User: How does a small protein grip a helical surface where greasy side chains lie among charged and polar ones? It has to shield the former from water without burying the latter unpaired. My target is a CH-like domain-containing protein from Drosophila, possibly just one domain of it, and I have a 66-residue minibinder.

Target: MPKATKKTSLTSLEQYELNQWLQEHNINPTTIRRTFTDVMPLARLLSRYYPELIDVNYYPPRNSVQSKLANWKLFKERVLNKVGVRLTRDEMGRVARCVPGSVDLLLFSVMIARCQNANSD

Starting binder: MKKIKKLIIYMENFEELQKQAQKLIEKYEKSFEKNGGKLTKDEEEEFRIVLAIAQRAFERLKRVFQ

Backbone model:
């Protein structure tokens, strides 16, 4: 049974929590949809927690969806798989194409993974 | 005033979280009986998400009193 990404949108409470977490990281929640279609803003955010794992210069902003996807594939392999964030090929595509809600779902899963990793410390 | 408005919002969020947790527990009781007293992997992840949100909500509430 594959672990499905059944979630298509955040609940109001989940969205509230994500917005609070973004503000704690000095990220304006209203700007994430377009800026997080590239990897670099997420790489900067996560590099404060995983500096030995992340070199943000591997993930420069790109102009095309295909170039953005190449960066997301690399970031998944080098970082997300190791920190417990699942990101499927379809999810990457939606993020790179700026599909509404896709970045919110990704960042929510990053927030949850950070909370779980911090608790195990 | 700003603190009191924050407290009202935080308590409303706790009420909603409690409702979500209760619904999950009711679902798990039925699944638990079918699965011989075990949660599925997906059910465990669902509950871990609720716990993560609860922890964040609690920490936020604590900061109001500091």

Advisor: Every structure and outcome here is computed, and none rests on a binding measurement. Each mutant is built from the best design so far, the incumbent, and compared with it.

User: What's the binding verdict on R56Q?

Advisor: Unfavorable: much weaker predicted binding. On the binder's second helix, R56 forms salt bridges with target E17 and E24 and lies against W21, M111 and C115. With glutamine, no reliable complex emerges, probably because a shorter, neutral side chain cannot pair with both acids.

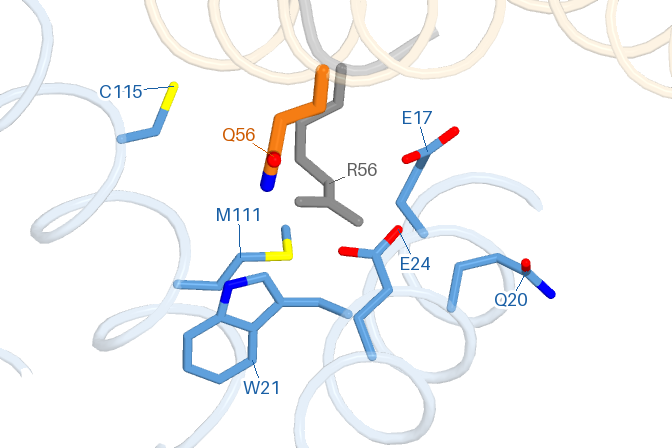
R56Q, with the old side chain in gray, the new in orange, and target E17, Q20, W21, E24, M111 and C115 in blue. Each close-up shows one of several predicted models, with close polar atoms joined by dashes; the discussion ignores those that don't recur across predictions.

User: Up, down, or flat: binding after I49F?

Advisor: Sharply down, by prediction. I49, also on helix 2, nestles against target F108 and I112, whereas the mutant has no dependable placement. The ring is hydrophobic too, so its size or shape is the likely trouble.

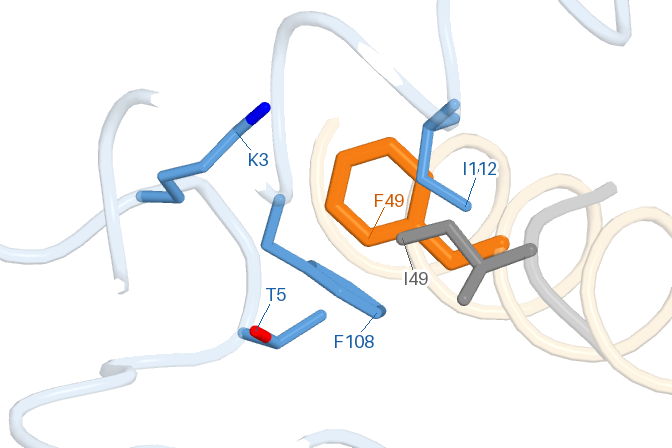
I49F beside target F108 and I112.

User: I need a binder at least as good as the incumbent. Does A52I clear that bar?

Advisor: Yes, and it is predicted to surpass it. On helix 2, alanine only grazes target I112 and C115, while isoleucine rests against both and Q116, apparently filling spare room. Binder E45 gains a hydrogen bond to target Q116, though R56 loses touch with target M111 and C115. A52I is carried forward.

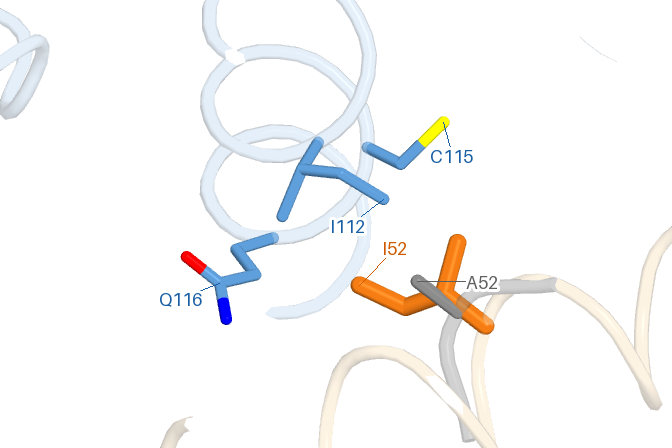
A52I with target I112, C115 and Q116.

User: Will the target be bound less tightly after L17F?

Advisor: Yes, less tightly in the model. Both side chains reach from helix 1 to target L13, and binder N13 even adds a contact with target Y16. The ring may fit less comfortably, but the contacts don't explain the loss.

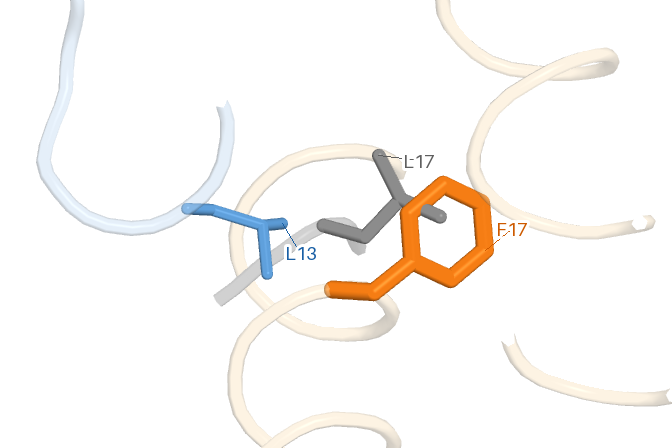
L17F next to target L13.

User: Does combining L17F, E45Q, R48M and A57I reduce binding?

Advisor: No, predicted binding holds. F17 only skims target L13. On helix 2, position 45 trades its hydrogen bond to target Q116 for contact with target M1, M48 settles against Q116, and I57 brushes target L13 and E17. Gains may offset losses, and the incumbent stays.

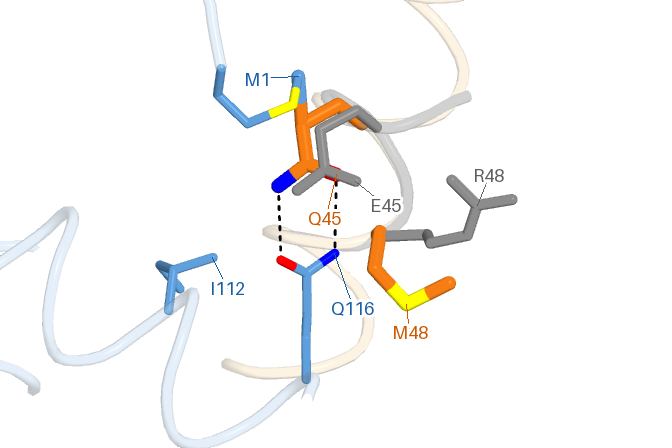
E45Q and R48M with target M1, I112 and Q116.

User: What's the verdict on E16S, L17F, E45R and R60V together?

Advisor: Unfavorable: far weaker computed binding, with no trustworthy complex. In the incumbent, E16 grazes target L13 and L17 rests on it, E45 hydrogen-bonds to target Q116, and R60 on helix 2 pairs with target E17. Valine cannot keep that salt bridge, a plausible cause, though no edit is isolated.

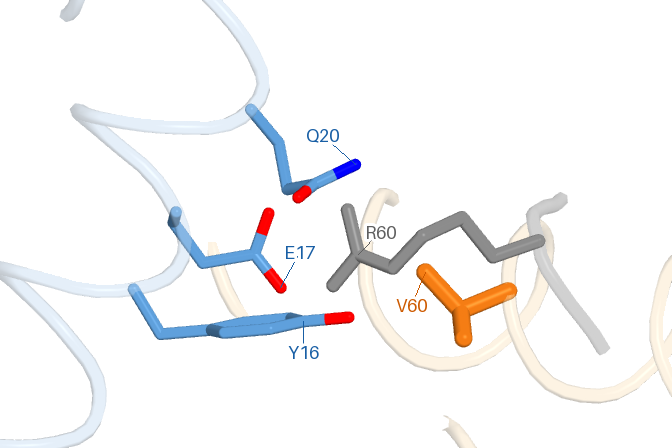
R60V near target Y16, E17 and Q20.

User: Up, down, or flat after Q20A, I52Y, R56H and A57Y?

Advisor: Far down, and the prediction finds no settled arrangement. Binder Q20 and A57 have only glancing contacts to lose, but I52 covers target I112, C115 and Q116, and R56 bridges two target acids. Losing that arginine may be enough, and the tyrosines could add crowding.

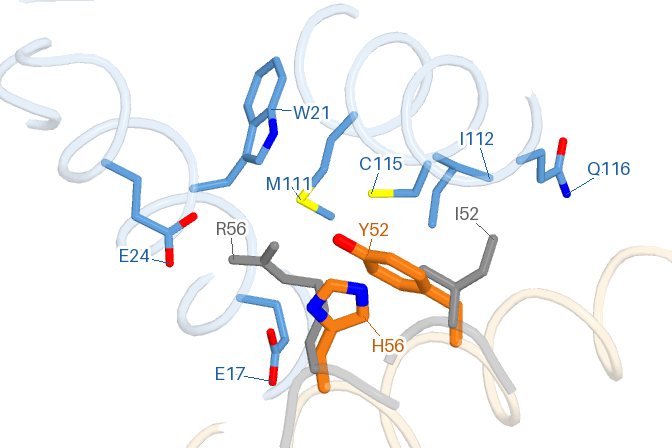
I52Y and R56H with target E17, W21, E24, I112, C115 and Q116.

User: Is Q20S at least as good as the incumbent?

Advisor: Yes, it is predicted to match it. Binder Q20, on helix 1, hardly reaches target L13 and E14, so little seems lost when serine makes no lasting contact. Binder N13 picks up target Y16, but the edit is not kept.

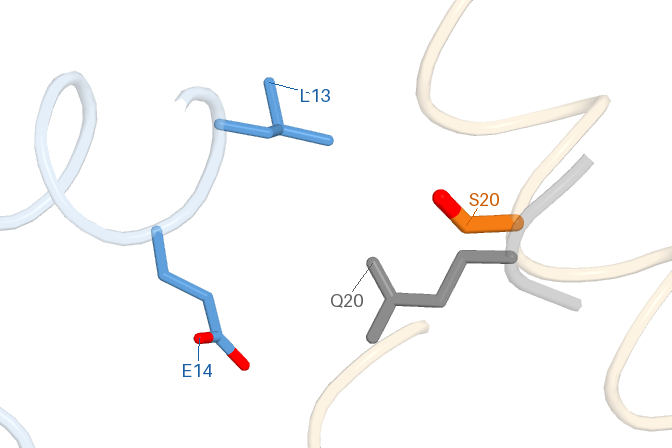
Binder Q20S near target L13 and E14.

User: Will the target be held less tightly after N13F and E16A?

Advisor: No, more tightly, as modelled. On helix 1, N13 meets only target L13, while F13 spans L13 and Y16. Binder A16 and Q20 now lean on L13 as I53 leaves it, and R56 adds packing against target E17. A less polar face probably suits this leucine and tyrosine. Both edits are kept and share the credit.

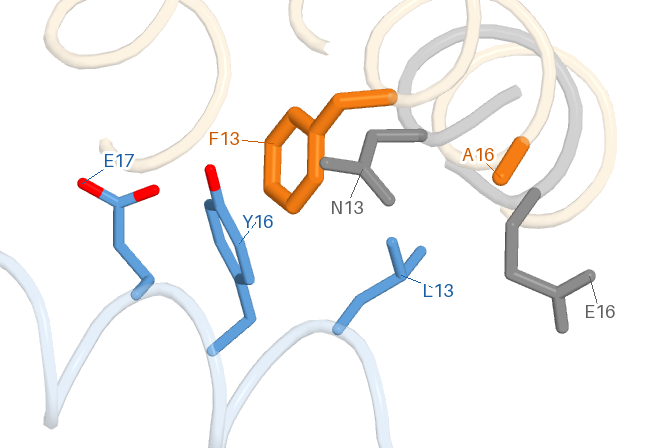
N13F and E16A with target L13, Y16 and E17.

User: Does L17V reduce binding?

Advisor: No, it increases predicted binding. Valine keeps the contact with target L13, although binder A16 eases off that residue. Given the loss with phenylalanine alone, a compact side chain seems to fit best here, but the contacts don't show why. V17 joins the incumbent.

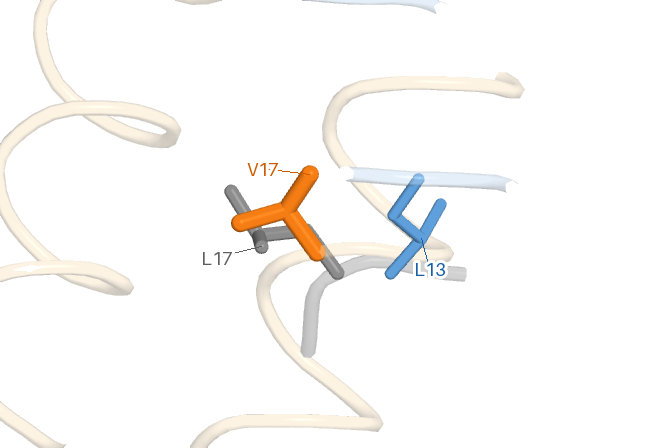
L17V beside target L13.

User: What's the verdict on Q20I in the binder?

Advisor: Unfavorable: binding is expected to be much weaker. Isoleucine touches target L13 just as glutamine does. Binder I53 shifts from target E14 to L13, R48 gains target Q116, and R56 loses its packing against target E17. The branched side chain may nudge the helices, though nothing clearly accounts for so large a drop.

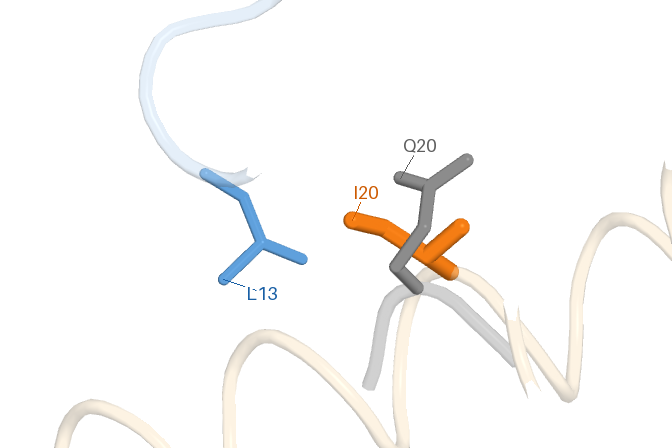
Binder Q20I beside target L13.

User: Up, down, or flat with R60T?

Advisor: Steeply down in the prediction. R60 forms a salt bridge with target E17 and lies along target Q20, while threonine holds on to neither. Binder Y10 gains target Y16, but binder Q20 and R56 lose packing against target L13 and E17, respectively. Arginine's reach and charge both seem useful.

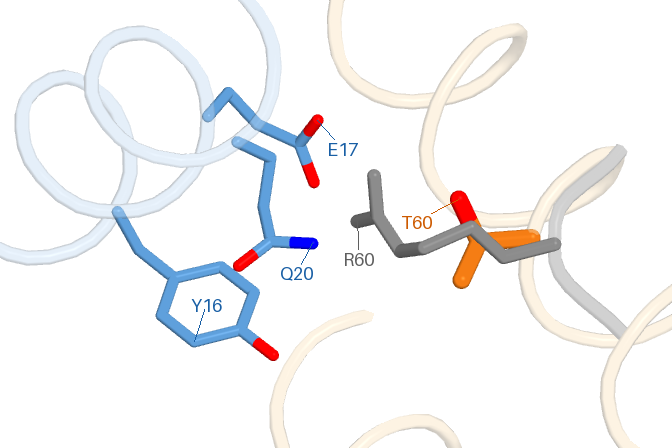
R60T with target Y16, E17 and Q20.

User: Does a mutant with E12N, N35R, R48Q and E59D measure up to the incumbent?

Advisor: Yes, its computed binding is about equal. Binder positions 12, 35 and 59 have no lasting target contact before or after, and 48 only brushes target Q116 either way. Binder Q55 loses its hydrogen bond to target N119 at no evident cost. The incumbent stands.

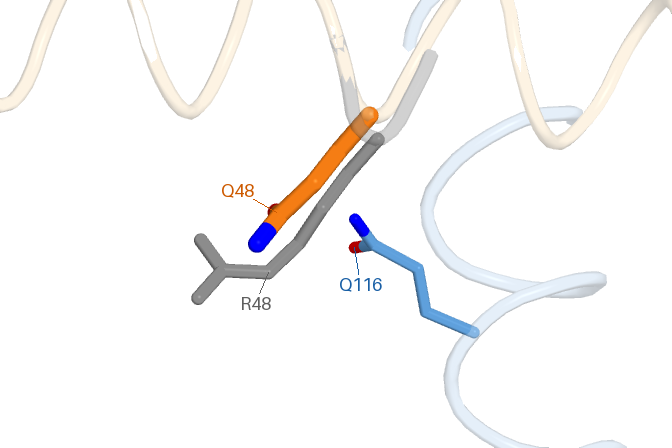
R48Q near target Q116.

User: Will binding be looser after A16Y and I52M?

Advisor: Yes, much looser, by prediction. The new tyrosine lies on target L13, and M52 keeps isoleucine's three partners. However, binder I53 swaps target F108 for L13, and Q55 loses its bond to target N119. Either longer side chain might displace helix 2.

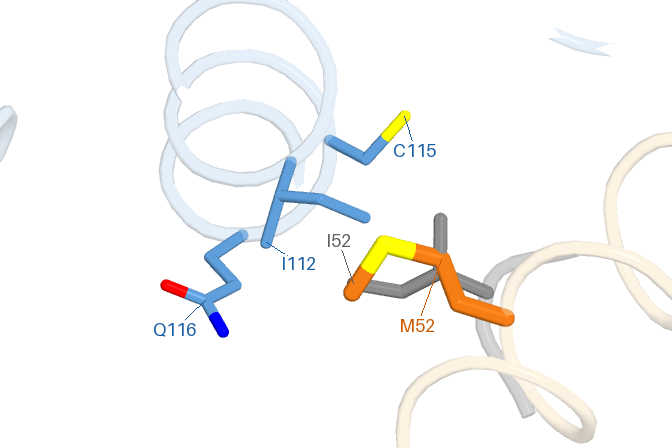
I52M with target I112, C115 and Q116.

User: Does M11T reduce binding?

Advisor: No, modelled binding holds. Neither side chain at this helix 1 position steadily engages the target, which probably explains it. Binder R56 regains target C115, but the incumbent is unchanged.

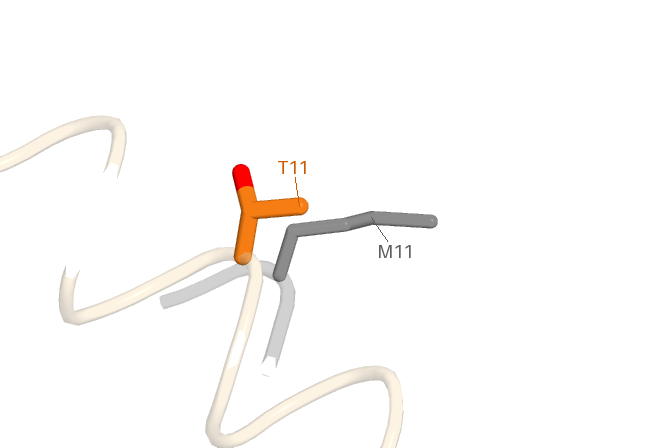
M11T, with no target residue close enough to draw.

User: What's the verdict on I9E, M11T, Q18L and R48K?

Advisor: Favorable: stronger predicted binding. On helix 1, I9 scarcely meets target Y16, whereas E9 lies against it and forms a hydrogen bond, as a carboxylate can with a tyrosine hydroxyl. T11, L18 and K48 make no persistent target contact. The new bond may help, but E9 is not tested alone. All four edits go forward.

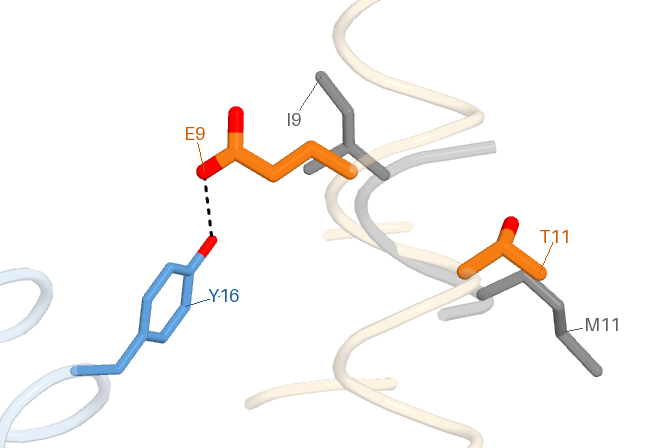
I9E and M11T with target Y16.

User: Up, down, or flat after E9F, A16N, I53V and R56K?

Advisor: Far down, as computed. F9 touches target Y16 without the hydrogen bond, N16 meets target L13, and V53 keeps target F108 but loses E17. K56 lies against target W21, M111 and C115, yet makes neither salt bridge. Positive charge alone may not suffice there, although any of the four edits could contribute.

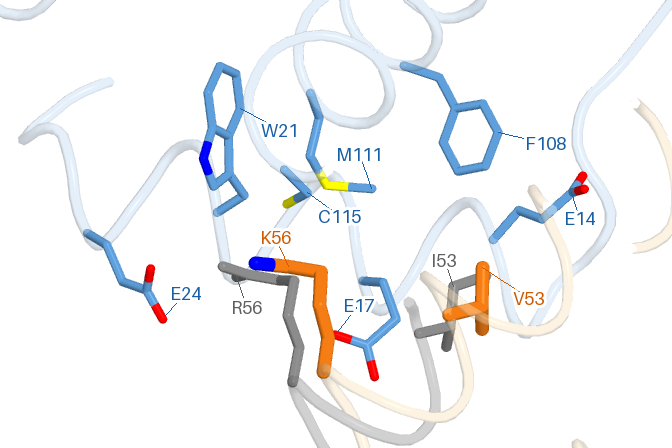
R56K and I53V among target E17, W21, E24, F108, M111 and C115.

User: Does the combination of E9P, F13L, I49N and I53R clear the incumbent's bar?

Advisor: No, it is predicted to fall far short, with no credible bound structure. In the incumbent, E9 and F13 hold target Y16, while I49 and I53 cover target F108. Polar groups probably suit that greasy patch poorly, and proline may disturb helix 1, but these effects can't be separated.

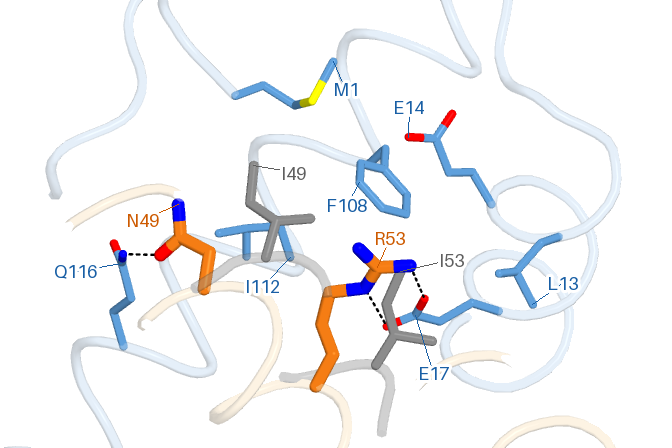
I53R and I49N with target L13, E17, F108 and I112.

User: Will the target be bound less tightly after K41P?

Advisor: No, about equally tightly in the model. Neither residue has a stable target contact, and proline may be tolerated because it comes early in helix 2. The edit is not adopted.

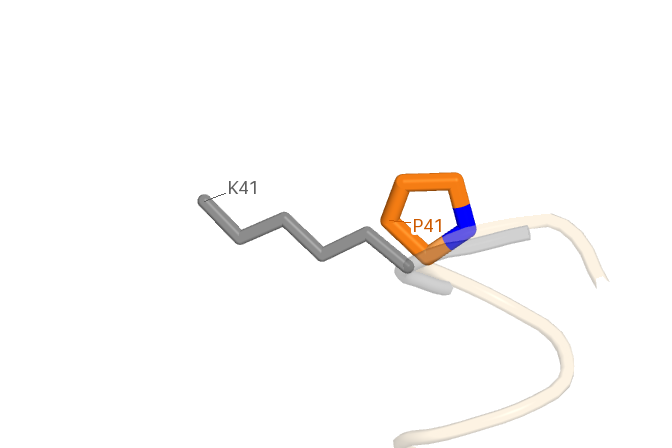
K41P, with no target residue near enough to show.

User: Which design comes out best, and what does this target want?

Advisor: The best carries I9E, M11T, N13F, E16A, L17V, Q18L, R48K and A52I. Its interface is confidently modelled, and its predicted binding is far better than that of the starting design.

Final binder: MKKIKKLIEYTEFFEAVLKQAQKLIEKYEKSFEKNGGKLTKDEEEEFKIVLIIAQRAFERLKRVFQ

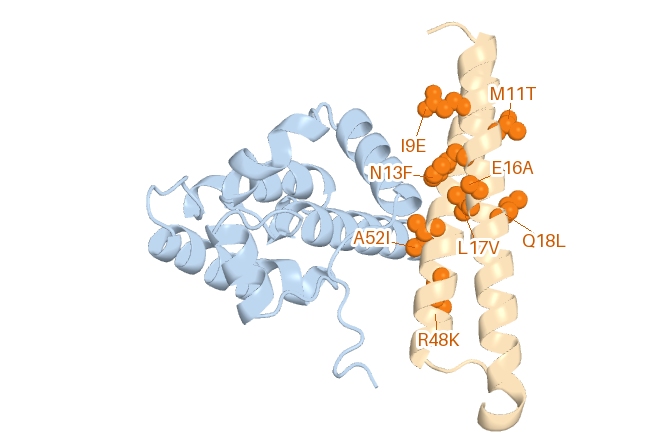
The final complex, with the target in pale blue, the binder in pale orange, and side chains that differ from the start as orange spheres.

The predictions favor arginines at binder positions 56 and 60, the first bridging target E17 and E24 beside W21, the second engaging target E17 and Q20. They also favor isoleucines at 49, 52 and 53, which together cover target F108, I112 and C115.

On helix 1, they favor a compact valine at 17 and glutamine over isoleucine at 20, both against target L13. An aromatic F13 and a hydrogen-bonding E9 appear to suit target Y16, with a small alanine at binder position 16, though each of these three arrives alongside other edits.

They argue against replacing either arginine, putting phenylalanine at 17 or 49 and, less certainly, enlarging 52 or making 49 and 53 polar. Binder positions off the interface, such as 11, 35 and 41, appear to tolerate change.